# Designing a minibinder against an FRG domain-containing protein

The surface covered by the binder combined the target's N-terminal segment, a cluster of arginines and a flank of exposed hydrophobic side chains. The target was an FRG domain-containing protein from Alphaproteobacteria, and the binder was a helical miniprotein of 91 residues. All structures and binding effects described here were computed, and none was measured.

Target sequence: MELIGAQKIWSYFGEQTNSMNVSTQTVRSGPGHFVESYLDLAKKVAELQFKNREHVLVFRGQPKDYMTRANKVPRSLLKAKIFRLEGSRIPTPKILESRFKKLTFAESELQNAYKIERLEGSDQLRRQRILRWAILQHYEVCDTPLLDVSHSLRIATSFAAHKNTGDSAYLFVFGIPNLSGAVTASSEAGLQIIRLASACPPDAIRPHIQEGYLLGEYPEVSDFGVESAYQYGEMDFGRRLVAKFRFNPKPFLCDEHYPLARDDALLPSGRRDPLLDITSRIYAKLETMKF

Starting binder: MSEVQRELESIRRELLRALRRRAKEQGRTVGLRMIEKLVDAAMEGIEQLPPSKQPKGIKRLREIVREFAAGKRNGEILDDLEDLIDWLFNQ

In the starting model, binder helix 1 lay against target Y232, and helix 2 covered target L3 and A6. Helix 4 presented D79, E82 and D83 to the arginine cluster (target R28, R75 and R239), while its F89 rested on target Q7, K8 and S23.

Mutations always refer to the binder. Each candidate was made from, and compared with, the best design up to that point, called the parent.

## 1. K37Q

With K37Q introduced, the predicted affinity of the binder for the target held steady. The lysine, in helix 2, had packed on target L3, and glutamine did the same. Both have methylene groups that can lie against a leucine, so this contact apparently needed no charge. The parent was kept.

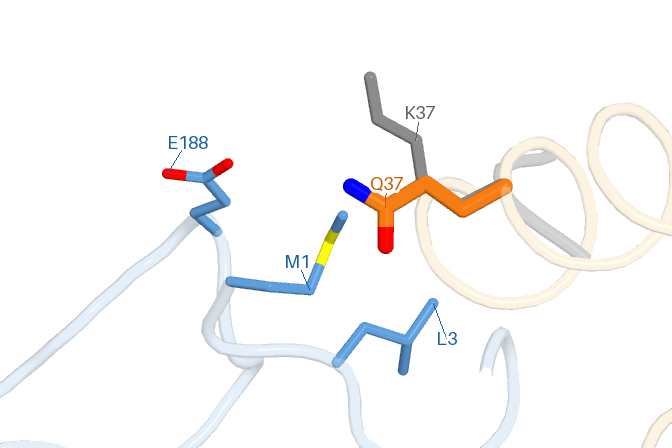
K37Q is shown with target M1, L3 and E188, with the old side chain in gray, the new one in orange and target residues in blue. Only one of the repeated predictions is pictured each time, with dashes for its possible hydrogen bonds; the discussion ignores those that don't recur across predictions.

## 2. D79R

The binder with D79R was predicted to be a weaker hit than the parent. The aspartate, in helix 4, had formed salt bridges with target R28, R75 and R239. Arginine instead lay against target K72 and R75 and hydrogen-bonded to the backbone of target V73, bringing its positive charge close to that of R75.

The binder also shifted on the target. Binder D80 found target K72 and binder E82 found target R75, but E82 lost target R28, and hydrogen bonds from binder G75 and D83 disappeared. Reversing a charge that had complemented the arginine cluster was the likely cause of the decline, and the mutation was discarded.

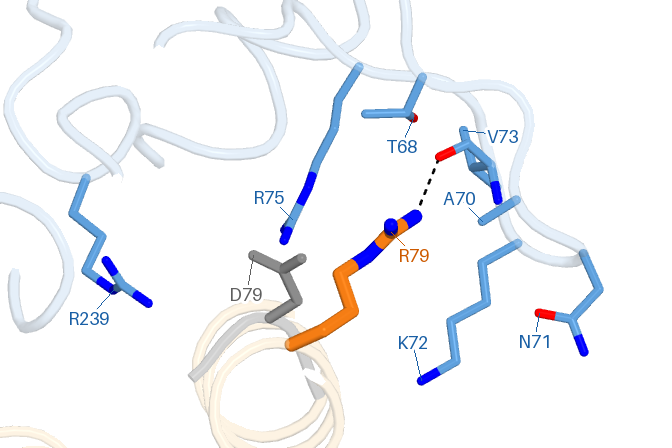
D79R is shown with target K72, V73, R75, R239 and nearby residues.

## 3. E76N

According to the structural model, E76N decreased binding to the target. The glutamate, in helix 4, had only grazed target I90, and the shorter, neutral asparagine made no lasting contact with the target. So small a change in contacts did not explain the result. The parent stayed as it was.

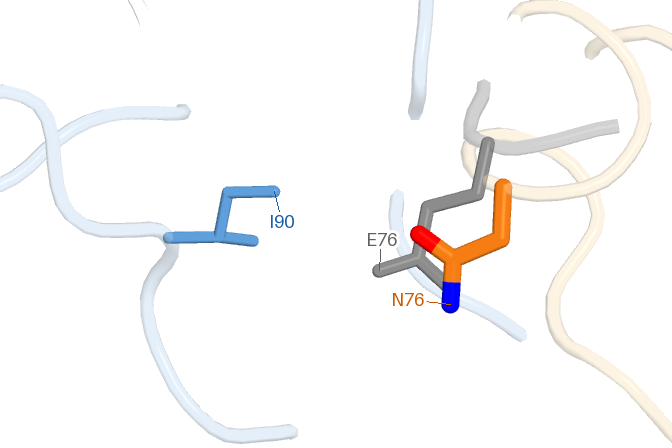
E76N is shown with target I90.

## 4. L38Y

The expectation from modelling was that L38Y strengthened binding. The leucine, in helix 2, had packed on target L3 and A6, whereas tyrosine packed on L3 and G5. Glycine leaves its backbone exposed, and a broad aromatic ring may have covered that spot better than a branched side chain. Elsewhere, binder E82 gained a salt bridge with target R75. This candidate became the parent.

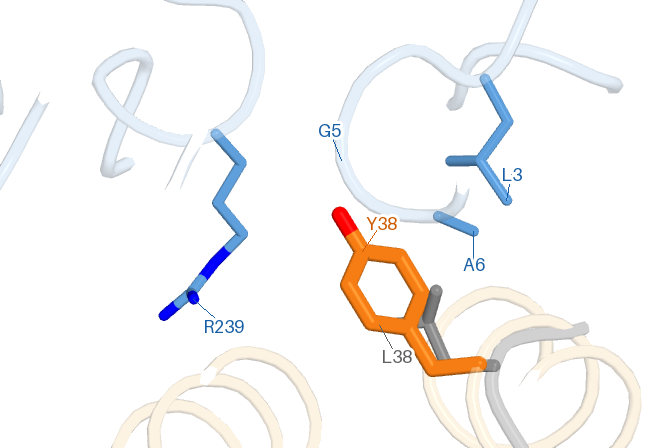
L38Y is shown with target L3, G5, A6 and R239.

## 5. K37Q on the L38Y parent

When the K37Q variant was considered again, binding was expected to stay level with the parent. In this background, binder K37 had made a salt bridge with target E188 as well as packing on L3. Glutamine kept only the packing, while binder Y38 picked up target A6. The salt bridge seemed dispensable, as ion pairs exposed to water often are. K37Q was not retained.

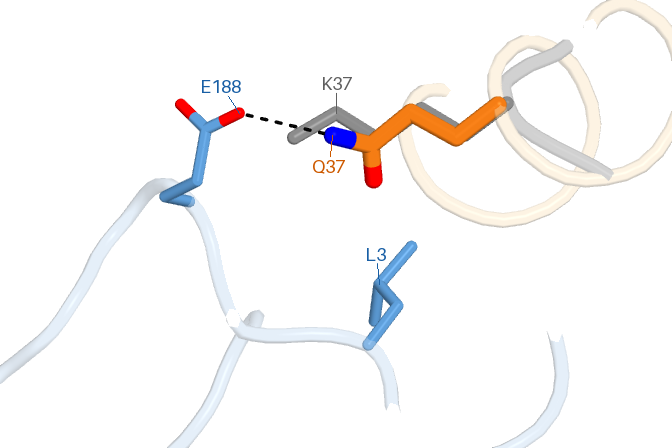
K37Q is shown with target L3 and E188.

## 6. M34Q

Predicted binding of the target after M34Q remained comparable. The methionine, in helix 2, had rested on target L3, while the more polar glutamine merely brushed L3, A189, G190, M235 and R239. Binder D79 gained a salt bridge with target R75. Either the methionine contact was worth little or the new contacts offset its loss. The parent was unchanged.

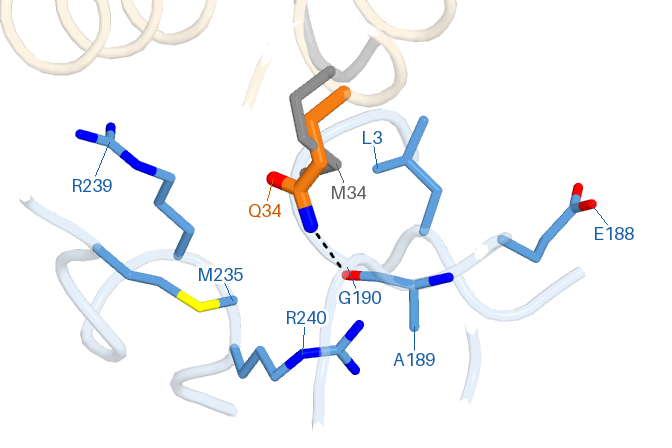
M34Q is shown with target L3, A189, G190, M235, R239 and nearby residues.

## 7. G75R+D83M+F89Y

With G75R+D83M+F89Y introduced, the predicted affinity fell sharply. All three mutations lay in helix 4. Arginine at binder position 75 kept the glycine's backbone hydrogen bond to target R239, packed on target I90 and formed a salt bridge with target E234, but it also approached the like charge of target K79.

Binder D83 had made a hydrogen bond to target Q25 and a salt bridge with target R75, which methionine replaced with packing on target V73. Tyrosine at position 89 preserved the phenylalanine's packing and added a hydrogen bond to the backbone of target A6. Nearby, binder D79 exchanged its salt bridge with target R28 for one with R75.

Adding a positive charge and removing a negative one beside a basic surface plausibly outweighed the gains, although no single mutation could be blamed. The set was discarded.

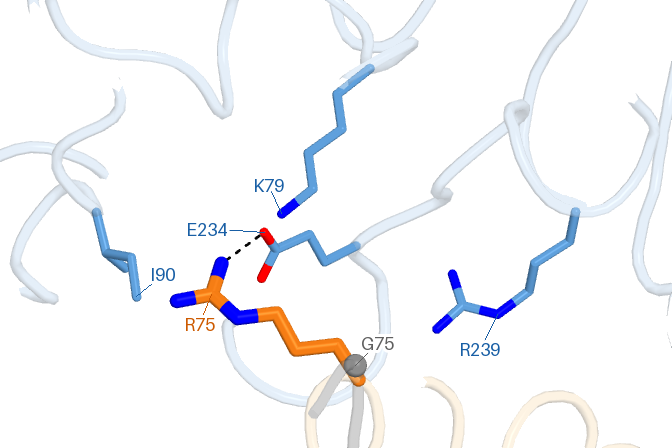
G75R is shown with target K79, I90, E234 and R239.

## 8. R73L

The binder with R73L was modelled as a hit comparable to the parent. The arginine, in the loop before helix 4, had packed on target I90, and leucine packed on target Q231 instead. One peripheral contact seemed to substitute for the other, and R73 was kept.

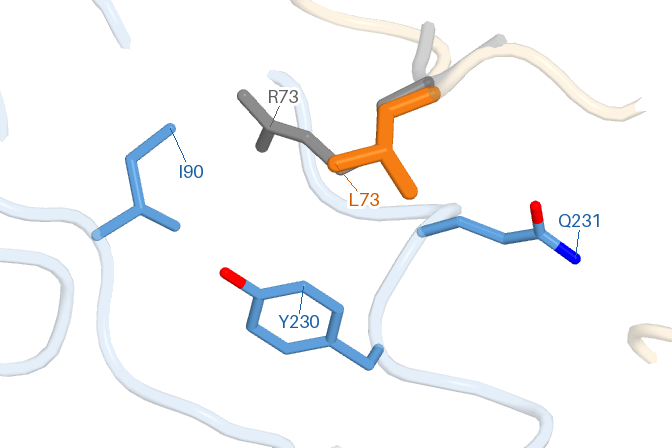
R73L is shown with target I90, Y230 and Q231.

## 9. E76Q

According to the structural model, E76Q left binding unaffected. In this parent the glutamate had only skimmed target N71, and glutamine touched target I90 just as lightly. Binder Y38 again picked up target A6.

Both glutamine and the earlier asparagine removed the charge, so charge alone was unlikely to explain the predicted loss with E76N. Side-chain length or asparagine's poorer helix propensity may have mattered, though the parents differed. E76Q was not carried forward.

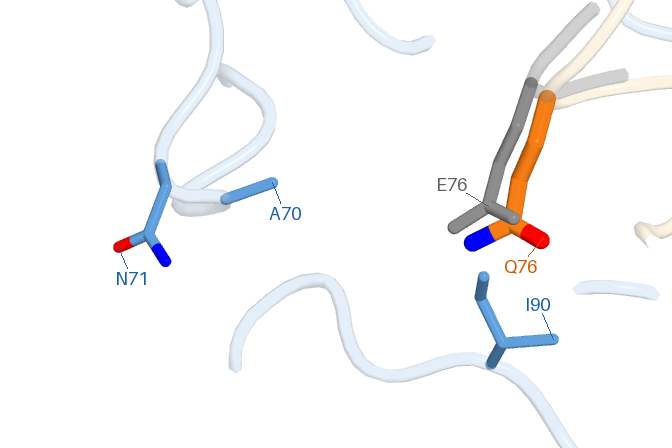
E76Q is shown with target A70, N71 and I90.

## 10. E82S

The computed verdict was that E82S left binding unchanged. The glutamate, in helix 4, had formed salt bridges with target R28, R75 and R239, whereas serine only packed on target Q25. Binder D79 also lost its backbone hydrogen bond to target R75.

The contacts did not account for this tolerance. Possibly the cost of stripping water from the charged groups had cancelled much of their attraction. The parent was retained.

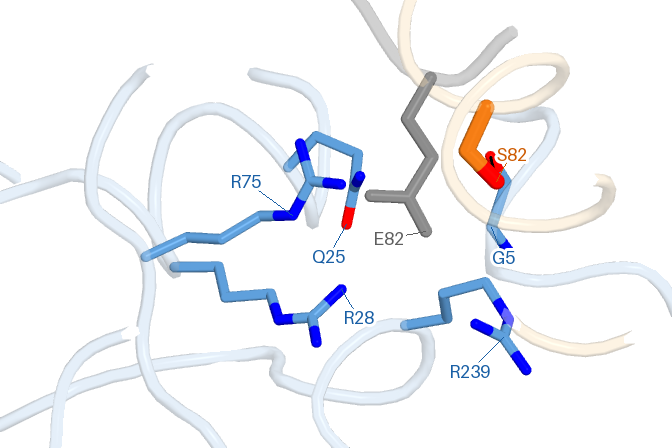
E82S is shown with target G5, Q25, R28, R75 and R239.

## 11. Q26F+L78H+D79Q

Once the Q26F+L78H+D79Q variant was considered, binding was expected to drop far below that of the parent. In helix 1, phenylalanine kept the glutamine's packing on target Y232 and added A229. In helix 4, histidine at position 78 gained a hydrogen bond to target R239 but gave up the leucine's packing on target E234.

Glutamine at position 79 still lay against target R75, but lost the aspartate's salt bridges with target R28 and R239 and its backbone hydrogen bond to R75. Binder G75, D83 and D86 also lost contacts. Neutralizing D79 was a reasonable suspect given the D79R result, but its effect was not isolated. None of the mutations was kept.

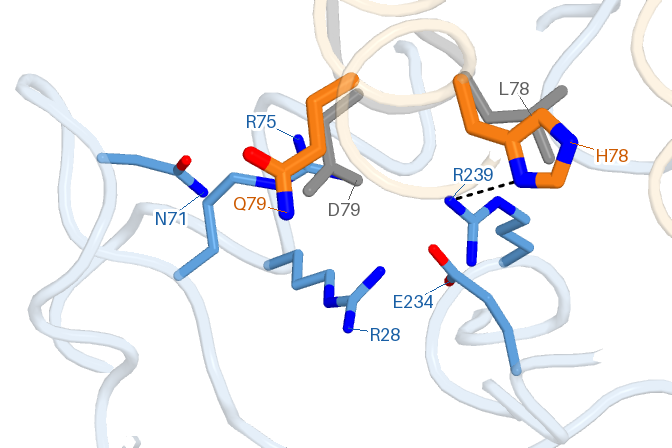
D79Q and L78H are shown with target R28, N71, R75, E234 and R239.

## 12. K37R

Binding of the target after K37R remained comparable in the model. Arginine preserved the lysine's packing on target L3 and its salt bridge with target E188, and added a hydrogen bond to the E188 backbone. As with K37Q, altering the polar contacts here seemed to matter little. K37 stayed.

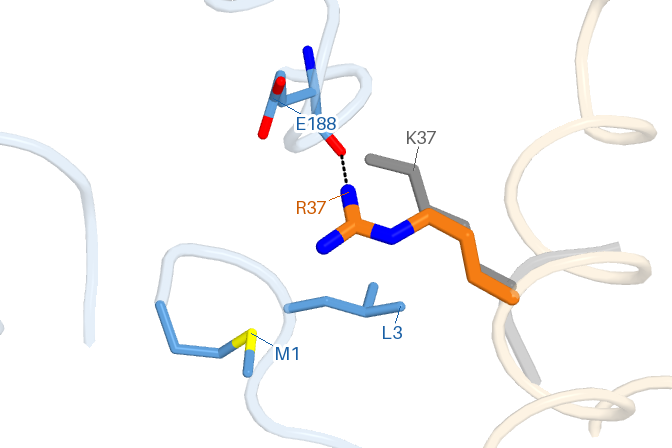
K37R is shown with target M1, L3 and E188.

## 13. K37E+Y38H+D79N

With K37E+Y38H+D79N introduced, the computed affinity fell steeply. Glutamate at position 37 still packed on target L3 but could not pair with the acidic target E188. The smaller histidine at position 38 touched target A6 and left the tyrosine's site on L3 and G5. Asparagine at position 79 kept its contacts with target R75, but made only a hydrogen bond to target R239 in place of the salt bridges with R28 and R239.

Both the helix 2 packing and the helix 4 charge pairing were disturbed, so the loss could not be assigned to either. The parent was kept.

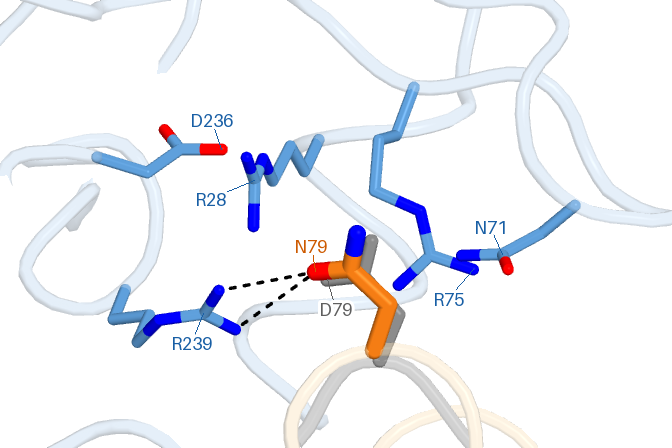
D79N is shown with target R28, N71, R75, D236 and R239.

## 14. G75Q+D80N+I85V

The binder with G75Q+D80N+I85V was predicted to be a stronger hit than the parent. All three positions lay in helix 4. Glutamine at position 75 gave up the glycine's backbone hydrogen bond to target R239, but packed on target K79 and E234 and hydrogen-bonded to K79. Unlike the arginine tried earlier, it reached this pair without bringing like charges together.

Neither aspartate nor asparagine at position 80 held a contact with the target. At position 85, isoleucine had packed on target A6, while valine only grazed G5. In helix 2, binder V30 moved from target P219 to G190, R33 hydrogen-bonded to the backbone of target S187, and M34 reached target M1. Binder D79 lost target R28, and binder D86 lost its packing on target S23.

Q75 offered the most direct explanation, but the predicted gain belonged to the whole set. All three mutations were carried forward.

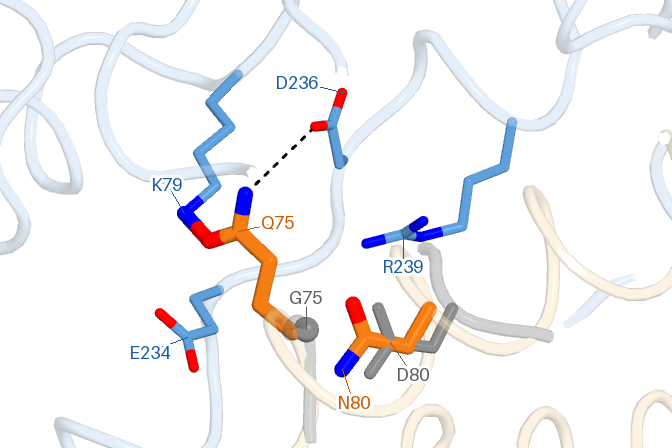
G75Q and D80N are shown with target K79, E234, D236 and R239.

## The resulting design

The best design carried L38Y+G75Q+D80N+I85V. It was predicted to bind far better than the starting binder, and its interface was modelled with confidence.

Final binder: MSEVQRELESIRRELLRALRRRAKEQGRTVGLRMIEKYVDAAMEGIEQLPPSKQPKGIKRLREIVREFAAGKRNQEILDNLEDLVDWLFNQ

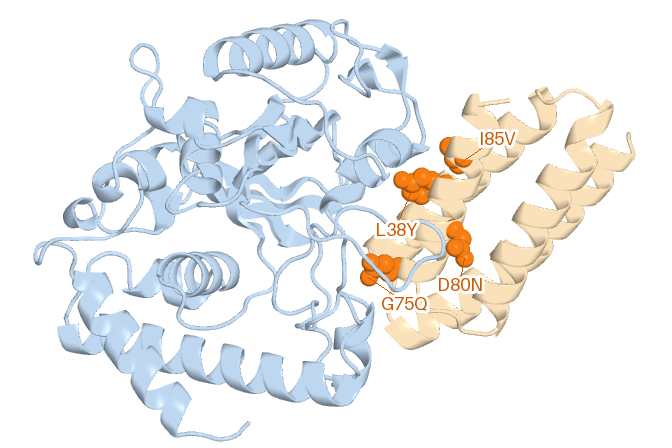
The final complex is shown with the target in pale blue, the binder in pale orange and the side chains that differ from the start as orange spheres.

## What this target wanted from a binder

The predictions favored an acidic face on helix 4 against the target's arginines. Binder D79 had the strongest support, since every candidate that replaced it fared worse, although only D79R did so in isolation. D83 may also have mattered, whereas E82 could become serine at no evident cost.

The models also favored tyrosine at binder position 38, over target L3, G5 and A6. Neutral, polar glutamine at position 75 appeared to suit target K79 and E234, though it was tested only alongside D80N and I85V. Binder F89 on target Q7, K8 and S23, L78 on target R239 and Q26 on target Y232 supplied further packing, but were never varied alone. Positions 34, 37 and 73 tolerated the single mutations tried.

The predictions argued against removing or reversing the charge at binder position 79, against asparagine at position 76 and, more tentatively, against a positive side chain next to target K79.